Client: My target is a DUF3783 domain-containing protein: MALVLYHVEDAAKEKQLSALCRELHLTARRLTNADRDRAVAALCGEKVNANVQKAPAGYKLPEVLIFSGFAGEMLDVFLAAYKKAGIAPIPLKAVHTEYNNKWSLYTLCEELRREHAAMLLRGSFGK
My starting antibody Fv is: VH: EVQLVESGGGLVQPGGSLRLSCAASGYTSGLYATHWVRQAPGKGLEWVARVLTYVRHTSYNQKFKGRFTLSVDNSKNTAYLQMNSLRAEDTAVYYCARNRLKWWGQGTLVTVSS VL: DIQMTQSPSSLSASVGDRVTITCRSSQSLSSLLMGNSLHWYQQKPGKAPKLLIYTISKLESGVPSRFSGSGSGTDFTLTISSLQPEDFATYFCSQDLQAPRTFGQGTKVEIK

Backbone model:
């Protein structure tokens, strides 16, 4: 089942995202800060037994998209459609994989921040 | 299961043009891309271009600098590769492929020679 | 562009041999968004390439279990545990982390 998990802070952006998911026949599932300590697998509807790293007190989720069950070029089509729709970007995006399956949402978001920061540095220094 | 058949290859002089076709049959619904990949005789594989379904966005290998144009005709379930200003180094078997290069056609030979 | 370099360029082997082919990318293929963007293809003369392994280590449907893939970052391996007569072919690695998609130069596996 192809699934888009999202946390967005802007009601207009959320409305646009939900409409895109409906048009592409994708299931959209909202994340809130209450999900920060849940494993990625659990958020995707899988049973999981994992000790996850918990977020520090006061942690607030960033905007994030997580894609689960996307096959072939489904992700490429979604990303192109998102851009064509003019929806404000969400830089933190990940695919649910066997490698991040047992990470907490908090851990995933922090790894995404690190990856994004590293990408910006490569762009600044020419890779 | 998808079957892909290329056609339109042949002999052409340098500077000439050809249009290749990729006809698809079988299940072809969903969100996917159609790709063109070429292989010069005795050489490796080189990605040429792809077009996504739904948004119909194309992406090209910059090496071809606008000489090649990819288009689709959904009513015929067919993709086209228009090749202009052909050079000897464009001599290759041209394959179409789908679904992240899982499904491949048999290829069609393009020979660019005086 | 991400360059893909295979080693060796060719090898000779006998039926039953264990064969190992390596692929190195010019930059890391690790990506939380794009996942495991490394694939292996087999090609026989006069035929289109055939997908063997996708996303580093997953066997395509109908591919024998003697084929396996491994690796991470910039270094990847295709292994054939016991070479069969139908496995004499050319093998390519490929990345689709970013456009243009690129392929290794190929490894020809020949009969000793």
């Amino acid at each position: 089942m192809a699934l888009v998990l999202y946390h967005v802070e802007d009601a207009a952006k959320e409305k646009q995202l939900s409409a895109l998911c409906r048009e592409l026949h994708l299931t959209a599932r909202r994340l809130t800060n209450a999900d920060r300590d849940r494993a990625v697998a659990a958020l995707c509807g899988e049973k999981v037994n994992a000790n996850v790293q918990k977020a520090p007190a006061g942690y607030k989720l960033p905007e994030v998209l997580i894609f689960s069950g996307f096959a072939g070029e489904m992700l490429d089509v979604f990303l192109a459609a998102y851009k064509k729709a003019g929806i404000a970007p969400i830089p933190l995006k990940a695919v649910h994989t066997e490698y991040n399956n047992k990470w907490s949402l908090y851990t995933l978001c922090e790894e995404l921040r690190r990856e994004h920061a590293a990408m910006l540095l490569r762009g600044s220094f020419g890779k | 299961e998808v079957q892909l058949v290329e056609s339109g290859g042949g002999l052409v002089q340098p500077g000439g043009s050809l249009r290749l076709s990729c006809a698809a049959s079988g299940y072809t619904s969903g969100l996917y891309a159609t790709h063109w990949v070429r292989q010069a005789p005795g050489k490796g594989l080189e990605w040429v271009a792809r077009v996504l379904t739904y948004v119909r966005h194309t992406s090209y290998n910059q090496k071809f600098k606008g000489r090649f144009t990819l288009s689709v005709d959904n009513s015929k379930n067919t993709a086209y590769l228009q090749m202009n200003s052909l050079r000897a180094e464009d001599t290759a078997v041209y394959y179409c492929a789908r679904n992240r290069l899982k499904w491949w056609g048999q290829g069609t030979l393009v020979t660019v020679s005086s | 562009d991400i360059q893909m370099t295979q080693s060796p360029s060719s090898l000779s082997a006998s039926v039953g041999d264990r064969v190992t082919i390596t692929c190195r990318s010019s930059q890391s293929l690790s990506s939380l968004l794009m996942g495991n963007s490394l694939h292996w293809y087999q090609q026989k003369p006069g035929k289109a390439p055939k997908l063997l392994i996708y996303t580093i280590s997953k066997l395509e449907s109908g591919v024998p279990s003697r084929f396996s893939g491994s690796g991470s970052g910039t270094d990847f391996t295709l292994t054939i545990s016991s070479l069969q007569p139908e496995d004499f072919a050319t093998y390519f690695c490929s990345q689709d982390l970013q456009a243009p998609r690129t392929f290794g130069q190929g490894t020809k596996v020949e009969i000793k």
Where do they meet?

Consultant: The heavy chain (HC) covers target helix residues including L24 and V77, and hydrogen-bonds to loop residue E73. The light chain (LC) pairs with the strand at V95 and sets LC L32 against W103 and L112. Binder residues carry HC or LC, target residues have no prefix, and numbering is sequential along each chain. All structures and binding effects here are computed, not measured. The best design so far is the template.

Client: Do LC L to R at position 32, L to A at 33 and N to D at 36 favour binding?

Consultant: They are predicted to make little difference, so the template stays. The pose shifts: LC R32 leaves L112 but forms a salt bridge with E111, while LC A33 takes over the backbone bond to V95. Gains may offset losses.

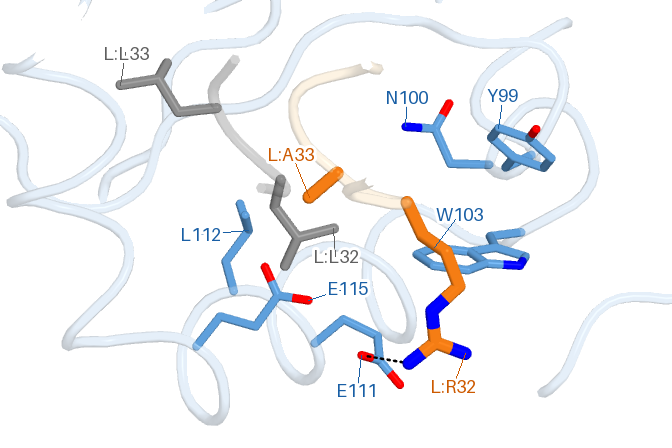
LC L to R at 32 and L to A at 33 near W103 and E111, with old side chains gray, new ones orange and target residues blue. Dashes in these pictures mark polar contacts in a single prediction; only those that persist from model to model count as bonds in the text.

Client: Are HC L to R at position 52 and Y to N at 54, with LC L to F at 32, affinity-enhancing or affinity-reducing?

Consultant: Expected to be strongly reducing. No reliable pose emerges, so new contacts cannot explain it. All three original residues lie against hydrophobic target side chains, and disturbing that fit may be responsible.

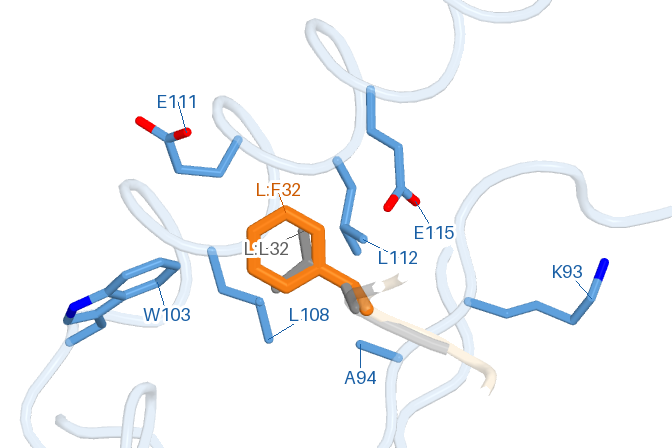
LC L to F at 32, with W103 and L112.

Client: How does affinity change with HC Y to F at position 54, plus LC S to T at 31 and L to V at 32?

Consultant: Predicted affinity falls. HC F54 lacks the hydroxyl that bonds to E23. LC T31 meets E115, but LC V32 loses E111, and LC L33 takes over the V95 bond while leaving F67 and L75. Any of those losses could contribute.

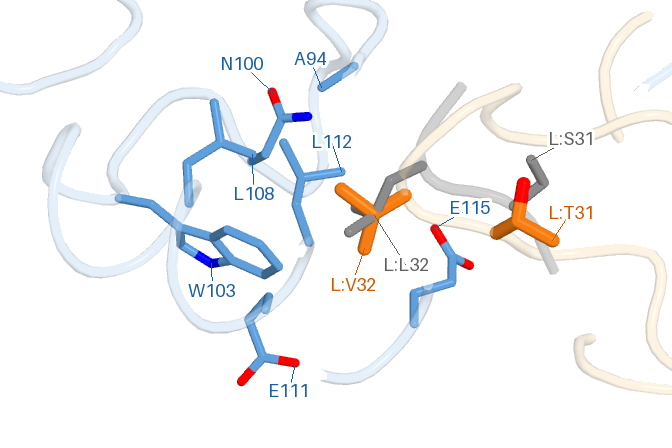
LC L to V at 32 and S to T at 31 near W103, L112 and E115.

Client: Do HC R to K at position 100 and LC S to H at 30 make a better binder?

Consultant: Yes, by prediction, and this becomes the template. HC K100 keeps the backbone bond to E73 and rests against that acidic residue instead of G72, which may suit its positive charge. LC H30, like the serine, only grazes E115. HC Y54 gains a bond to the E23 backbone but loses V77, so the cause is uncertain.

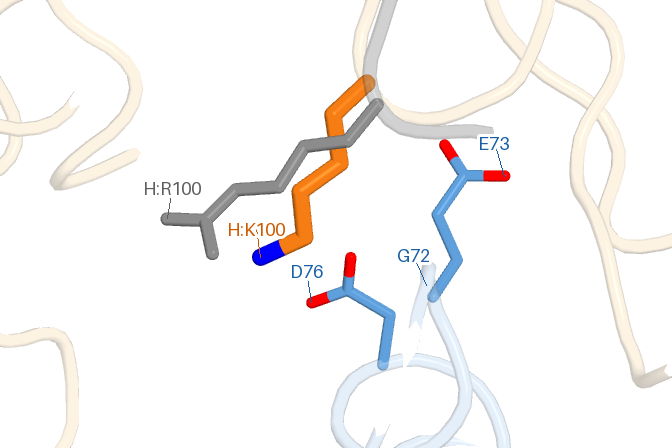
HC R to K at 100 beside G72, E73 and D76.

Client: I'm considering ordering LC G to P at position 35, N to R at 36 and S to D at 57. Better or worse?

Consultant: Better; predicted binding improves, and all three carry forward. None of the old residues holds a steady contact. Now LC P35 lies against V95 and T97, LC R36 hydrogen-bonds to Y99, and LC D57 brushes it. Proline may also stiffen the loop.

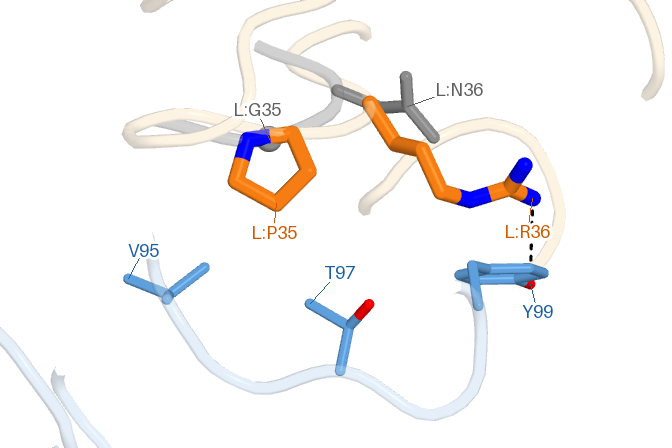
LC N to R at 36 and G to P at 35 with V95, T97 and Y99.

Client: Following HC L to Y at position 31, plus LC M to R at 34 and L to Y at 97, how does the design compare?

Consultant: It is modelled to bind better and becomes the template. HC Y31 keeps M74 and V77 while reaching L24 and hydrogen-bonding to its backbone. LC R34 trades methionine's contact with L75 for a salt bridge to D76. Both plausibly help; LC Y97 only skims M119.

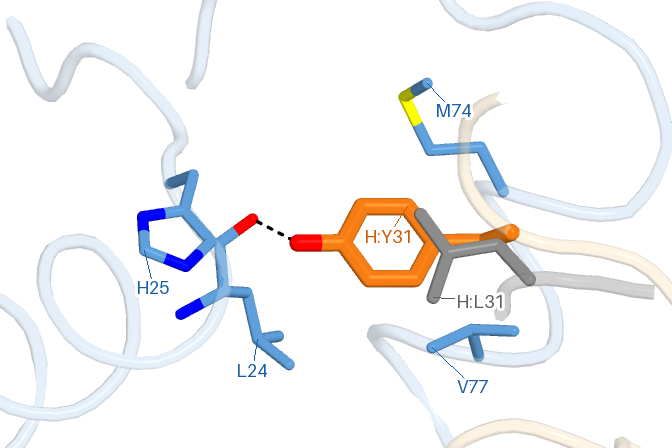
HC L to Y at 31 among L24, M74 and V77.

Client: Do HC A to F at position 33 and L to V at 52, with LC R to M at 34, favour binding?

Consultant: They strongly disfavour it in the prediction. HC F33 touches more of the target but loses alanine's backbone bond to E73. The shorter HC V52 keeps V77 while losing E73 and D76, and neutral LC M34 cannot form the D76 salt bridge. The hold on this acidic patch seems to matter.

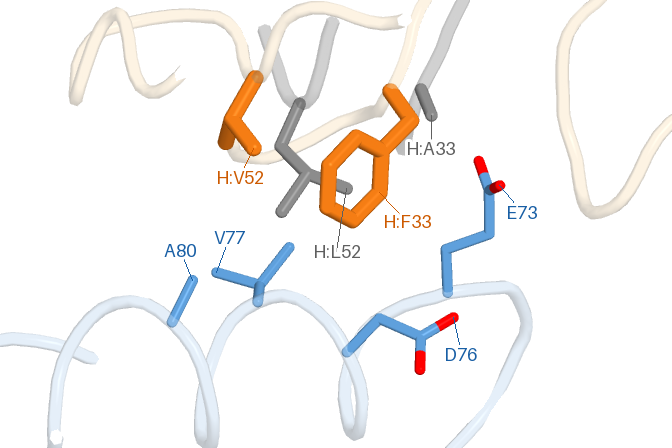
HC A to F at 33 and L to V at 52 near E73, D76 and V77.

Client: Are HC Y to E at position 54 and LC L to F at 32 enhancing or reducing?

Consultant: Expected to be neither, so neither is kept. HC E54 gives up L24, while LC F32 retains both backbone bonds and most of leucine's neighbours. That tolerance casts suspicion on HC R52 in the earlier design containing LC F32, though the template differs.

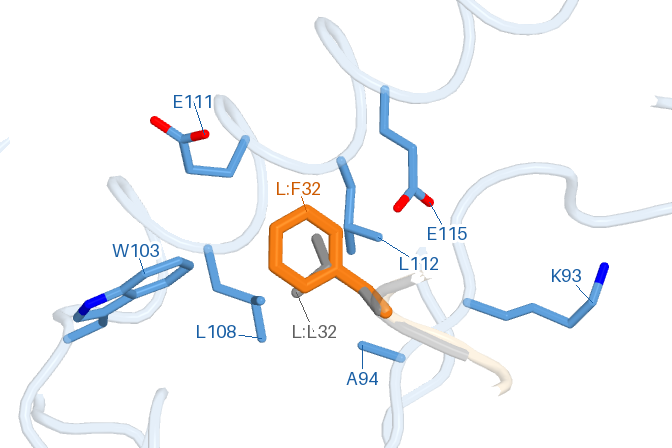
LC L to F at 32 among A94, W103 and L112.

Client: What happens with HC H to S at position 57, plus LC R to N at 36 and I to A at 56?

Consultant: Predicted affinity holds steady, and the template stays. HC S57 largely releases A80, which HC V55 picks up. LC position 56 has no steady contact either way. LC N36 loses the Y99 bond, suggesting that bond is dispensable.

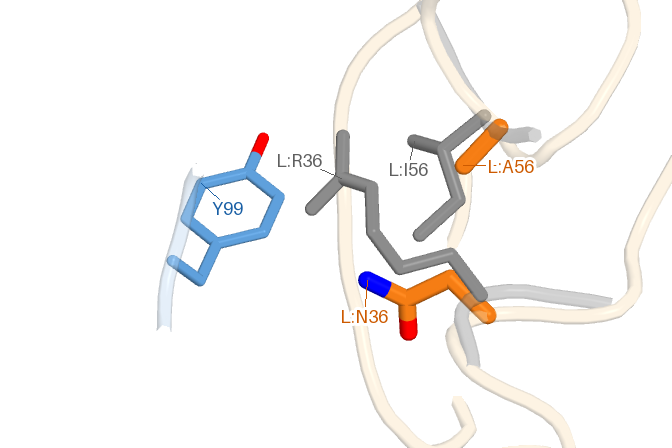
LC R to N at 36 and I to A at 56, with Y99.

Client: Do HC A to S at position 33 and LC S to H at 31 make a better binder?

Consultant: No, a worse one is predicted. HC S33 still hydrogen-bonds to E73, but no longer through its backbone. LC H31 leans on E115, while LC L32 loses L108. A new salt bridge from HC R50 to D76 apparently fails to compensate.

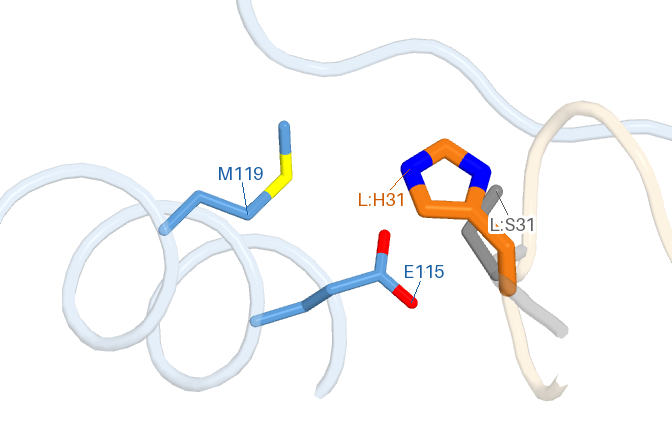
LC S to H at 31 beside E115 and M119.

Client: Would HC Y to N at position 31, A to I at 33 and R to K at 98 be a better or worse order?

Consultant: Worse; predicted binding drops. Small, polar HC N31 loses tyrosine's hold on L24, M74 and V77, and HC I33 loses the backbone bond to E73. HC K98 gains only a glancing contact with E73, probably too little to offset these.

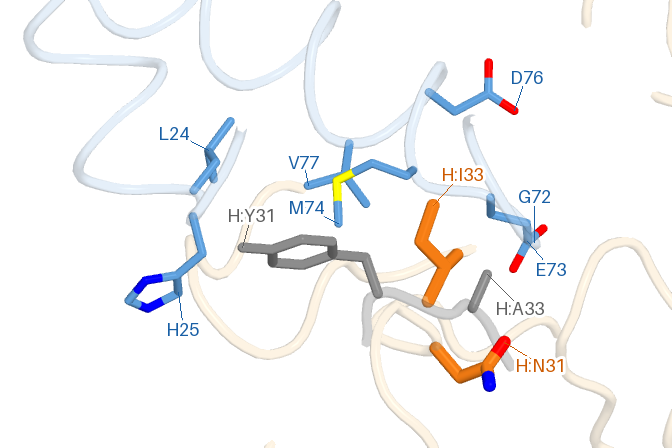
HC Y to N at 31 and A to I at 33 near L24, E73, M74 and V77.

Client: Following HC Y to I at position 32 and Y to F at 54, plus LC L to Y at 32, how does it compare?

Consultant: It is predicted to bind comparably, leaving the template unchanged. HC position 32 stays marginal and HC F54 keeps L24. LC Y32 preserves the backbone bonds and swaps contact with L108 for a hydrogen bond to E111, perhaps an even trade.

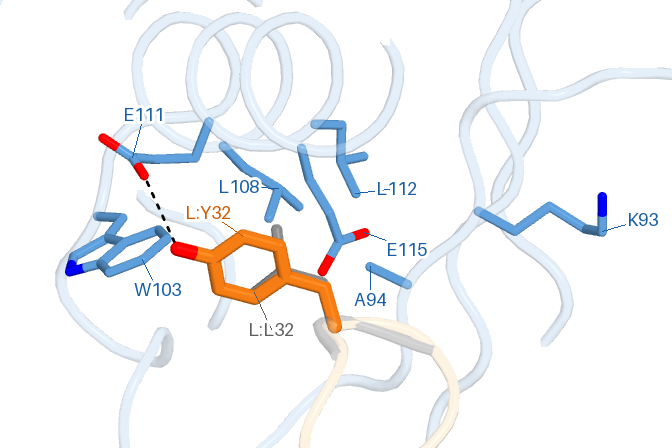
LC L to Y at 32 among W103, L108 and E111.

Client: Do HC Y to W at position 54, plus LC S to F at 31 and R to K at 36, favour binding?

Consultant: They are predicted to disfavour it sharply. HC W54 keeps L24. LC K36 loses Y99, a loss tolerated earlier. LC F31 presses against E115 and M119, while LC L32 loses L108 and LC P35 loses V95. Bulk at LC position 31 may displace the loop, though no design isolates it.

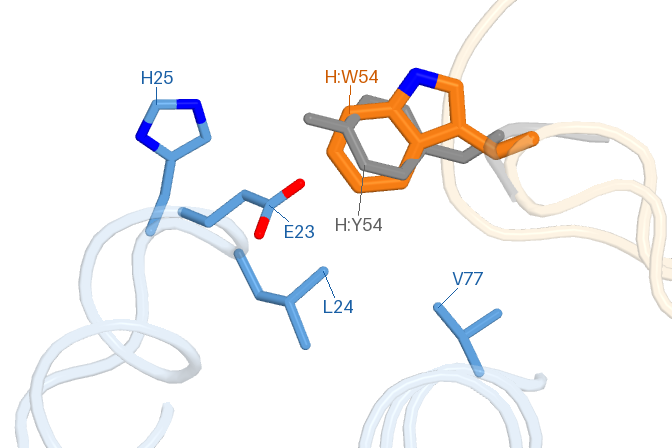
HC Y to W at 54 near E23, L24 and V77.

Client: Are HC Y to H at position 32 and N to H at 99 enhancing or reducing?

Consultant: Expected to be neither, so the template stands. HC H32 still only grazes E73, and HC H99 settles against G72 without evident benefit.

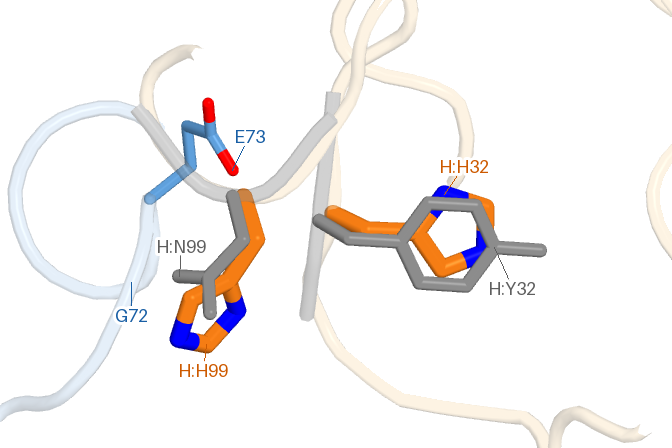
HC N to H at 99 and Y to H at 32 beside G72 and E73.

Client: Which design is best overall?

Consultant: The template with HC Y31 and K100, and LC H30, R34, P35, R36, D57 and Y97, predicted to bind far better than the start: VH: EVQLVESGGGLVQPGGSLRLSCAASGYTSGYYATHWVRQAPGKGLEWVARVLTYVRHTSYNQKFKGRFTLSVDNSKNTAYLQMNSLRAEDTAVYYCARNKLKWWGQGTLVTVSS VL: DIQMTQSPSSLSASVGDRVTITCRSSQSLHSLLRPRSLHWYQQKPGKAPKLLIYTIDKLESGVPSRFSGSGSGTDFTLTISSLQPEDFATYFCSQDYQAPRTFGQGTKVEIK

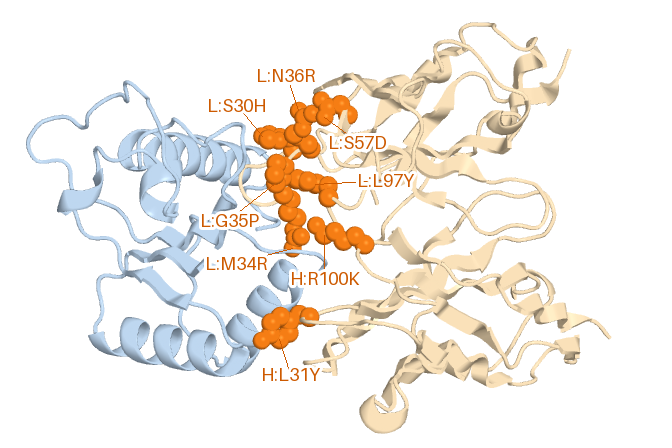
The final complex, target pale blue and binder pale orange, with substituted side chains as orange spheres.

Client: What does this target want from a binder?

Consultant: The predictions favour surrounding acidic E73 and D76 with hydrogen-bond donors and positive charge: the HC A33 backbone, HC H35, HC K100 and LC R34. Beside them, they favour aromatic HC Y31 and hydrophobic HC L52 over V77. Along the strand, they favour LC L33, LC P35 and a sizeable residue at LC position 32, leucine or aromatic, whose backbone pairs with V95. HC position 54 and LC position 36 look more forgiving.

Since the substitutions come in groups, individual roles are inferred. Still, the predictions argue against replacing HC A33 or HC L52, shrinking HC Y31, or enlarging LC S31.